Researcher: The target is an iron-sulfur cluster assembly accessory protein from Comamonadaceae: MSFQLTAAAAREIQAAAARSGATGMALRVAAKPAPDGIAYGMGFDEPAPEDEVAVFAGLTVLIAGPSRPLLADTVLDYVELDGGGHDFIFVQPPQPPDCATRRRGCGSGGCSSCD

The starting minibinder is: GETYLAARAPFDRDDDRNIFVFFQKRVDGRVVERGAAIERPSGLRPGLYSEQSSPFFDQPVVPISKERFERLAALVR

This is the structural model for those sequences.
């Protein structure tokens, strides 16, 4: 259970494929570290022998080895934004408590001293 | 005036399949069109753009020709 993709995201990706002449192609998902967190890339591609392959709601997803750790427990969703419109969003799991002490008093956003 | 910009984001090794091109058209400093593509030795393929998949804002960007922008944009229109 490494990477997951919602049915909403799968439907929009397949619609984008039809608009771009890529119907039936697999979606390559890639990730790398960036100053603001993790940067993600998405594009239609063909499978390669070393790819990890997963299927979600009929959409084939390809993940190369270097991206796998950064996509662990990540969910790709397609959601409505504030102000209307929609976008793809990569949802990371909640981070474990920091500081090896597992303090419960950190609270969200206020954990700078605990971190 | 019109400005055409791109950033290449090798998400892996440069000779790997994870080379993304993020591209923008700007008019008077405002982004009016943007997209993504995946670059292969065999050619370009359409990509998907997301605000969270936008290393374009955190990576070196270079100007590109109008002709190159139009080839990239045609992939995703």
């Amino acid at each position: 259970m490494s990477f997951q993709l919602t049915a909403a995201a799968a439907r929009e990706i397949q619609a984008a494929a039809a608009r771009s002449g890529a119907t039936g192609m697999a979606l390559r998902v890639a990730a790398k570290p960036a100053p603001d967190g993790i940067a993600y890339g998405m594009g239609f591609d063909e499978p390669a022998p070393e790819d990890e392959v997963a299927v979600f709601a009929g959409l084939t997803v390809l993940i190369a080895g270097p991206s796998r750790p950064l996509l662990a427990d990540t969910v790709l969703d397609y959601v409505e934004l504030d102000g209307g419109g929609h976008d793809f969003i990569f949802v990371q799991p909640p981070q474990p408590p920091d500081c090896a002490t597992r303090r419960r008093g950190c609270g969200s956003g206020g954990c700078s001293s605990c971190d | 005036g019109e400005t055409y910009l791109a950033a290449r984001a090798p998400f892996d090794r440069d000779d790997d399949r994870n080379i993304f091109v993020f591209f923008q058209k700007r008019v008077d400093g405002r982004v009016v069109e943007r997209g993504a593509a995946i670059e292969r030795p065999s050619g370009l393929r359409p990509g998907l753009y997301s605000e969270q998949s936008s290393p374009f804002f955190d990576q070196p960007v270079v100007p590109i020709s109008k002709e190159r922008f139009e080839r990239l944009a045609a992939l995703v229109r």

How does it sit?

Modeller: Binder P46 and L48 form backbone hydrogen bonds with target F44 and M42, and L48 nestles among target I13, M42, F44 and F88. Binder F11 and F20 cover the patch around target A30 and G41, while binder R40 and R45 make salt bridges with target D45 and E46. These structures and all the binding effects, however plausible, are computed rather than measured.

Researcher: Give a verdict on the first round, F20M, R45I, P46S and L48Y: tighter, looser or the same?

Modeller: Far looser, by prediction, with no reliable pose. Both residues bonded to the target's M42–F44 backbone change, and the bridge to its E46 is removed, so blame is hard to assign.

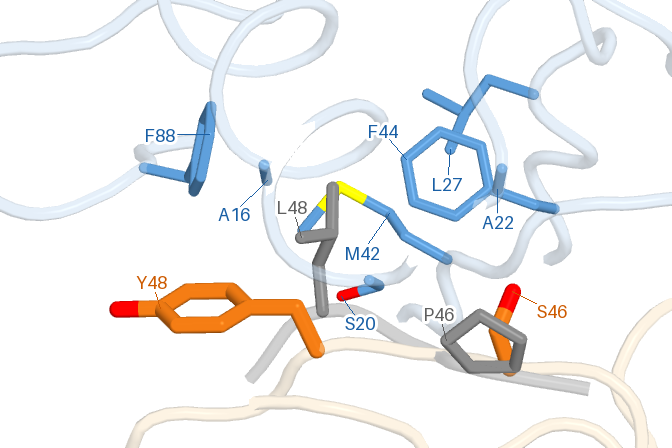
L48Y and P46S laid onto the earlier pose near target M42, F44 and F88, with old side chains gray, new ones orange and target residues blue. In every panel, a dashed line is a polar contact in that particular model; some don't hold up in repeat predictions, and the text doesn't count them.

Researcher: Should I worry about P46W with Q59Y?

Modeller: Yes, predicted binding is far worse, and the placement becomes uncertain. Binder P46 fits against target S20 and F44, where tryptophan may be too bulky. Binder Q59 only grazes target K32.

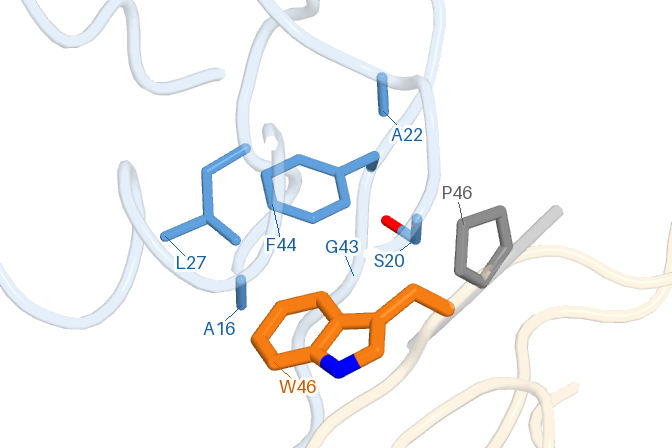
P46W near target S20, A22 and F44.

Researcher: What do F20R and R40P do to affinity?

Modeller: They sharply reduce predicted affinity, leaving no dependable pose. The first puts charge on the nonpolar patch at target A30 and M42. The second removes the bridge to target D45 and may distort a binder strand.

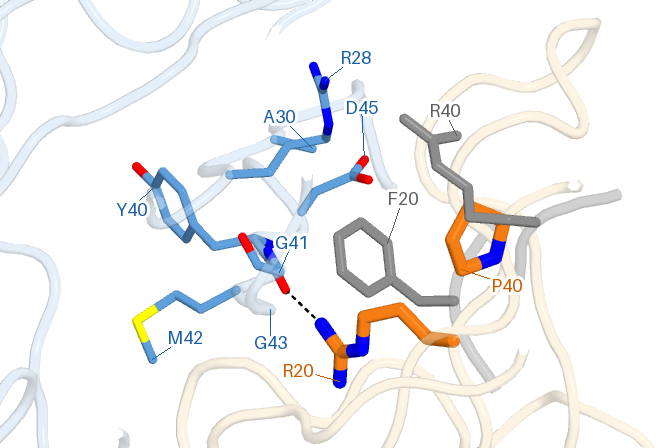
F20R and R40P near target A30, M42 and D45.

Researcher: Does R40Q, G47D, Q52E and V76M beat the best design so far?

Modeller: No, it is predicted to be much poorer, with no settled pose. Glutamine cannot keep the salt bridge to target D45, and acids arrive near target M42 and F90, where charge may be unwelcome.

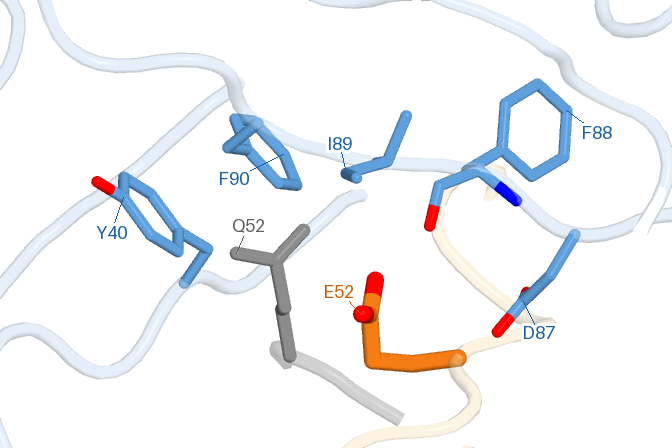
Q52E laid onto the earlier pose near target I89 and F90.

Researcher: Would F11L, I38F, Y49A and E51K make a stronger or weaker candidate?

Modeller: Weaker, the prediction suggests. Leucine keeps target A30 and G41 but loses A31, K32 and Y40. Binder F38 gains packing on target R28 and D45, and binder K51 on target L81, apparently without compensating.

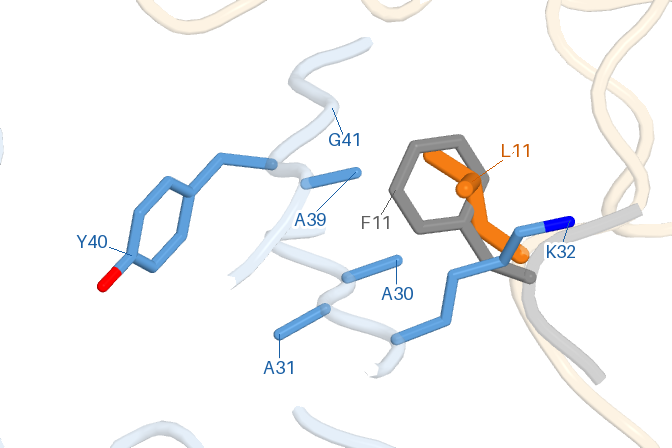
F11L near target A30, K32 and Y40.

Researcher: Your verdict on N18V, R40Q, R45P and S50A?

Modeller: Much looser in the model, with no trustworthy pose. The arginines pairing with target D45 and E46 both go, as does the serine hydroxyl bonded to target F88's backbone.

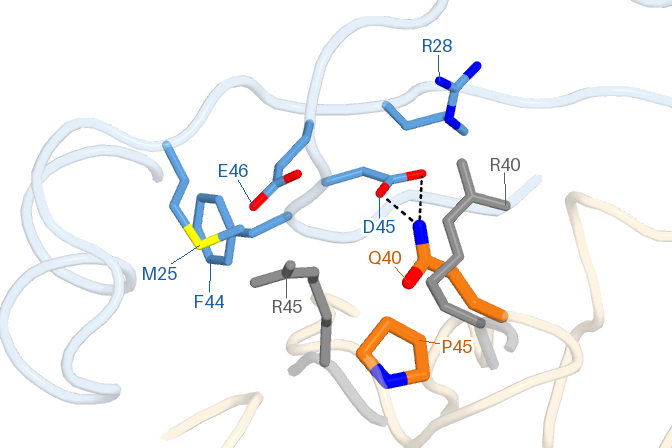
R45P and R40Q near target D45 and E46.

Researcher: Should I worry about N18Y, Q52R and R77F?

Modeller: No, predicted binding is about unchanged. Binder R52 trades contact with target I89 and F90 for a backbone hydrogen bond to D87, while binder Y18 settles against target R28 and A64. Gains may offset losses.

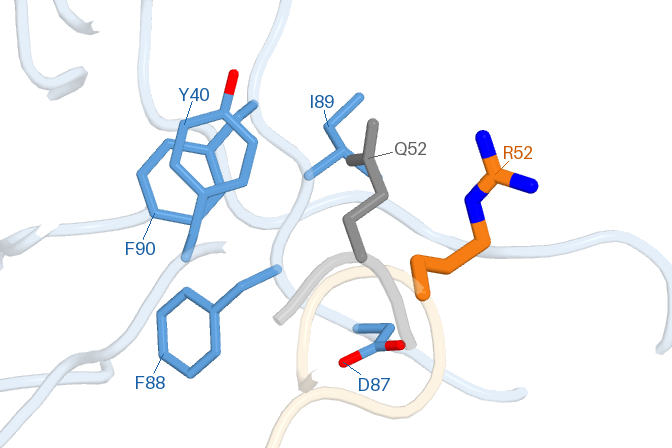
Q52R near target D87, I89 and F90.

Researcher: How do F11Q, R17N and F20I affect affinity?

Modeller: They leave computed affinity about level. Binder Q11 loses its grip and I20 lets go of target A30. Binder F22 and P46 pick up target G41 and A22 respectively, perhaps compensating, so neither original ring looks indispensable.

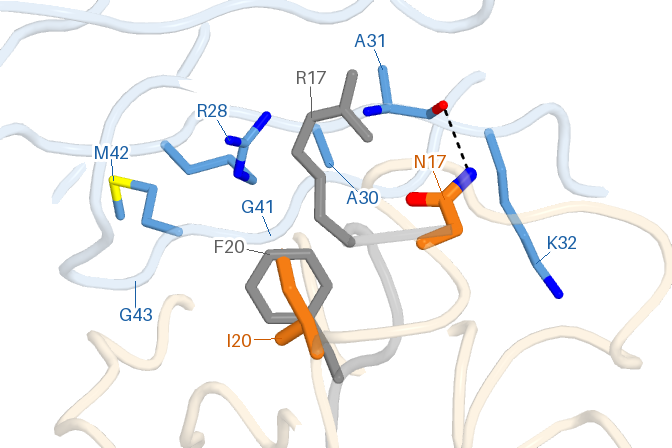
F20I and R17N, with target A30, G41 and M42.

Researcher: Is the D12N, I38M and R77Y version a better binder?

Modeller: No, it is predicted to be on par. Binder N12 still touches target P66, and M38 lies against target R28, G43 and D45, but binder R45 loses its bridge to target E46.

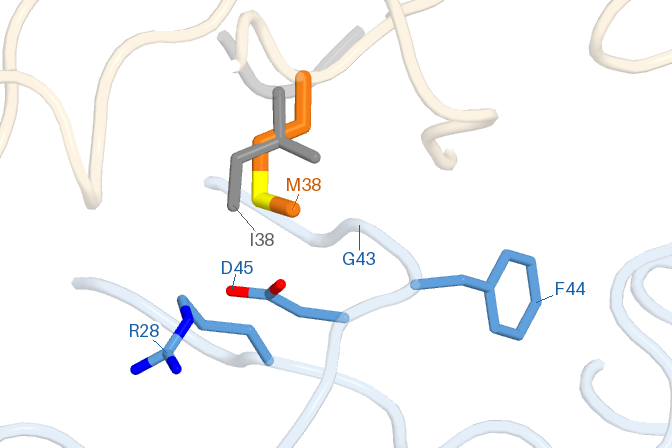
I38M near target R28, G43 and D45.

Researcher: Stronger or weaker with S50P, E51R, F56Y and P63R?

Modeller: Stronger by prediction, and it becomes the best design so far. Proline replaces serine's hydrogen bond with nonpolar packing on target Y40, M42 and F90. Binder R51 bridges to target D87 and bonds backbone to backbone with F88; binder R34 also reaches that aspartate. Replacing an acid with a base plausibly suits this spot, though the swaps aren't separated. Binder Y56 and R63 make no lasting contact.

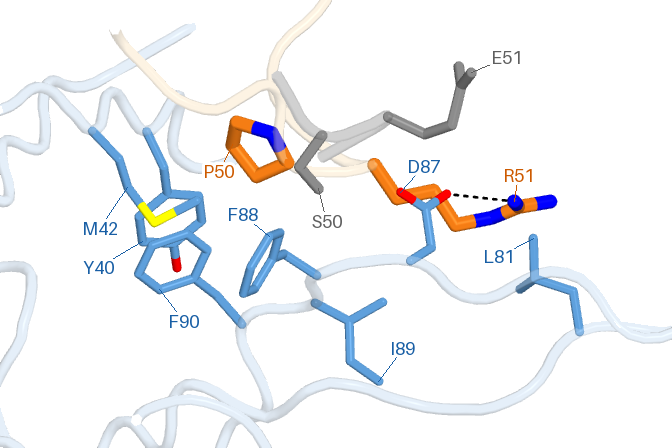
S50P and E51R near target M42, D87, F88 and F90.

Researcher: Tighter, looser or the same with L48V and V76A?

Modeller: Far looser than the new best, by prediction, and without a credible pose. Valine may be too short to reach target I13, M42 and F88 as leucine does. Binder V76 only brushes target S20.

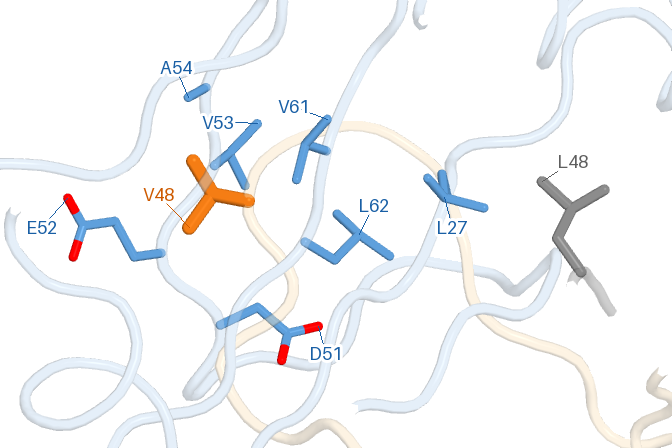
L48V laid onto the earlier pose, with target L27, V53 and L62.

Researcher: Are P10F and L48A cause for concern?

Modeller: Yes, modelled binding falls steeply and the pose is unresolved. Alanine would leave leucine's hydrophobic pocket largely empty, though changing binder P10, whose backbone bonds to target K32, could also matter.

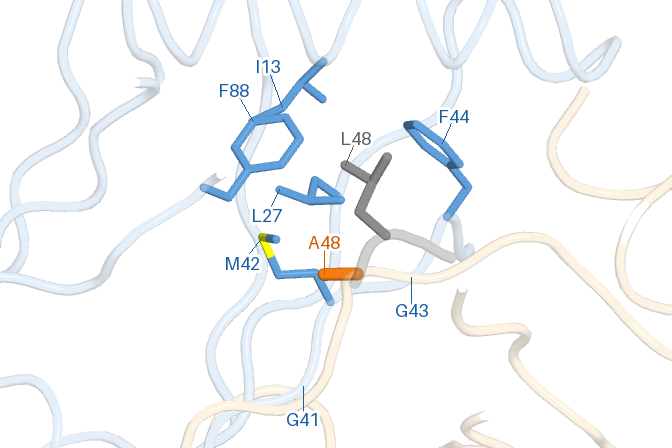
L48A laid onto the earlier pose near target I13, M42 and F88.

Researcher: What happens to affinity with R17L, I38R, F57L and L75H?

Modeller: It is predicted to drop greatly, with no clear placement. The binder loses R17's bridge to target E50 and puts charge where I38 meets target G43. Its F57 and L75 contribute little direct contact.

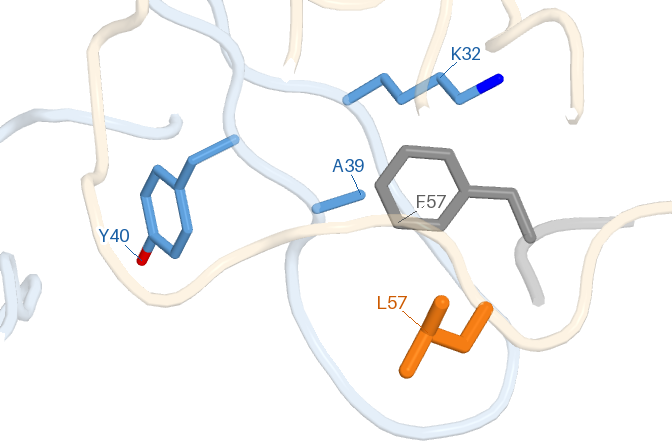
F57L laid onto the earlier pose near target K32, A39 and Y40.

Researcher: Does F11M, N18D and F20Y improve on the best design so far?

Modeller: No, it is computed to be poorer. Binder M11 retains only target A30, which binder Y20 gives up. Binder D18 bridges to target R28 but sits near D45, which may repel it.

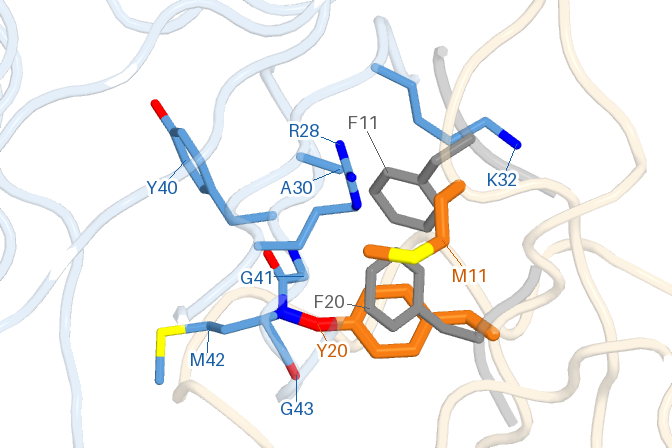
F11M and F20Y near target A30, G41 and M42.

Researcher: Stronger or weaker with F11Y, D12E, F20M and R34G?

Modeller: Much weaker, the model suggests, despite new hydrogen bonds from binder Y11 and E12 to target Y40 and S67. Binder G34 cannot bridge to target D87, and binder R51 loses its backbone bond with target F88, so that side may be loosening.

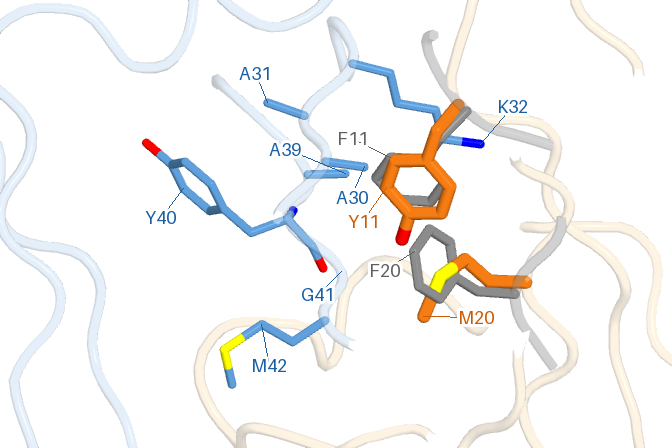
F11Y and F20M near target A30, Y40 and M42.

Researcher: And the verdict on P46S with Y49K?

Modeller: Far looser by prediction, with no convincing pose. Binder Y49 scarcely meets target D87, so I suspect the proline, whose rigid ring may hold the backbone against target F44 in a way neither serine nor tryptophan does.

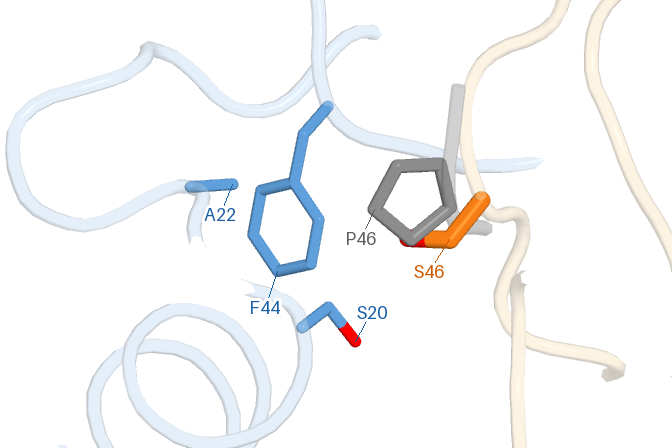
P46S near target S20, A22 and F44.

Researcher: Should I worry about D14G, I38L and P55R?

Modeller: No, they should enhance binding according to the model, and all carry forward. Binder L38 adds target D45 to its contact with G43, R55 hydrogen-bonds to target D36's backbone, and G14 skims target P66. Binder R13 also bridges to target D45, though close to the like-charged R28. No single swap can take the credit.

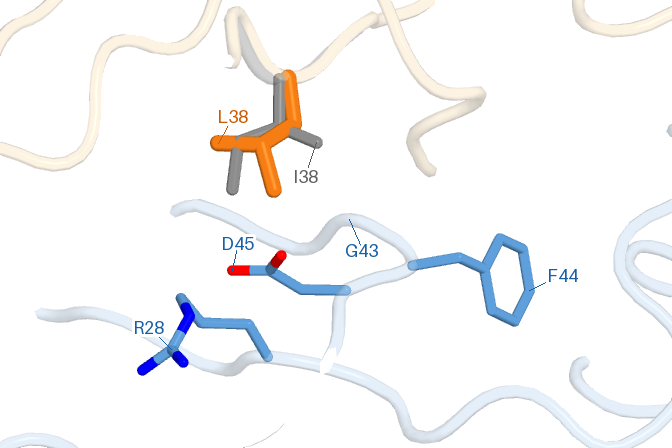
I38L near target G43 and D45.

Researcher: What do F11E and F20Y do to affinity?

Modeller: They reduce it in the prediction. Binder Y20 keeps its packing and adds a bond to target R28's backbone, but E11 abandons the patch around target A30 and Y40. Binder D12 also leaves target P66, and binder R13 loses target D45.

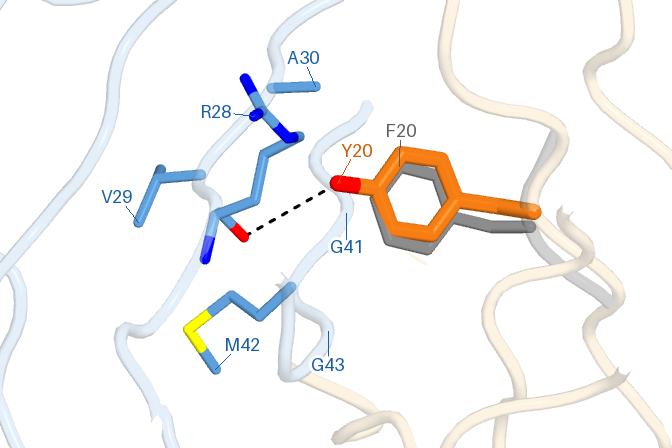
F20Y near target R28, A30 and M42.

Researcher: Is the A9I and D58R version a better binder?

Modeller: Yes, it is predicted to be better, and both swaps stay. Their own contacts don't explain why: binder I9, like the alanine, just grazes target K32, and position 58 still has no stable partner. Binder Y56 does gain a hydrogen bond to target Y40's backbone, possibly an indirect effect.

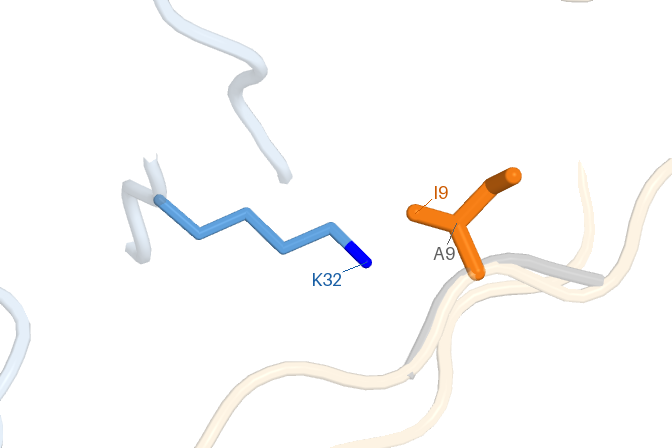
A9I near target K32.

Researcher: Which design is best overall?

Modeller: That one, predicted to bind far better than the start, with a confidently modelled interface. It carries A9I, D14G, I38L, S50P, E51R, P55R, F56Y, D58R and P63R.

Its sequence is: GETYLAARIPFDRGDDRNIFVFFQKRVDGRVVERGAALERPSGLRPGLYPRQSSRYFRQPVVRISKERFERLAALVR

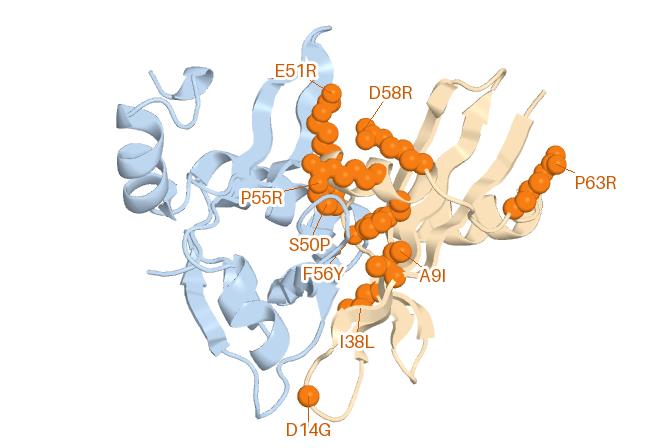
The whole final complex, target pale blue and binder pale orange, with side chains that differ from the start as orange spheres.

Researcher: So what does this target want?

Modeller: The predictions favor binder P46 and L48 bonded to the target's M42–F44 backbone, with leucine filling the pocket at target I13, M42 and F88. Every variant changing either fares far worse, though always alongside other swaps. Binder F11 and F20 suit the patch around target A30 and G41, although one variant replacing both holds level. Nonpolar P50 against target M42 and F90, and L38 against target G43, accompany improvements.

Around that core, they favor arginines facing the target's acids: binder R40 and R45 at target D45 and E46, and binder R34 and R51 at target D87. Binder Q52 and Y56 add hydrogen bonds to the backbone of target F90 and Y40. They argue against resizing binder L48, replacing P46, removing R40, or putting charge on the nonpolar patches.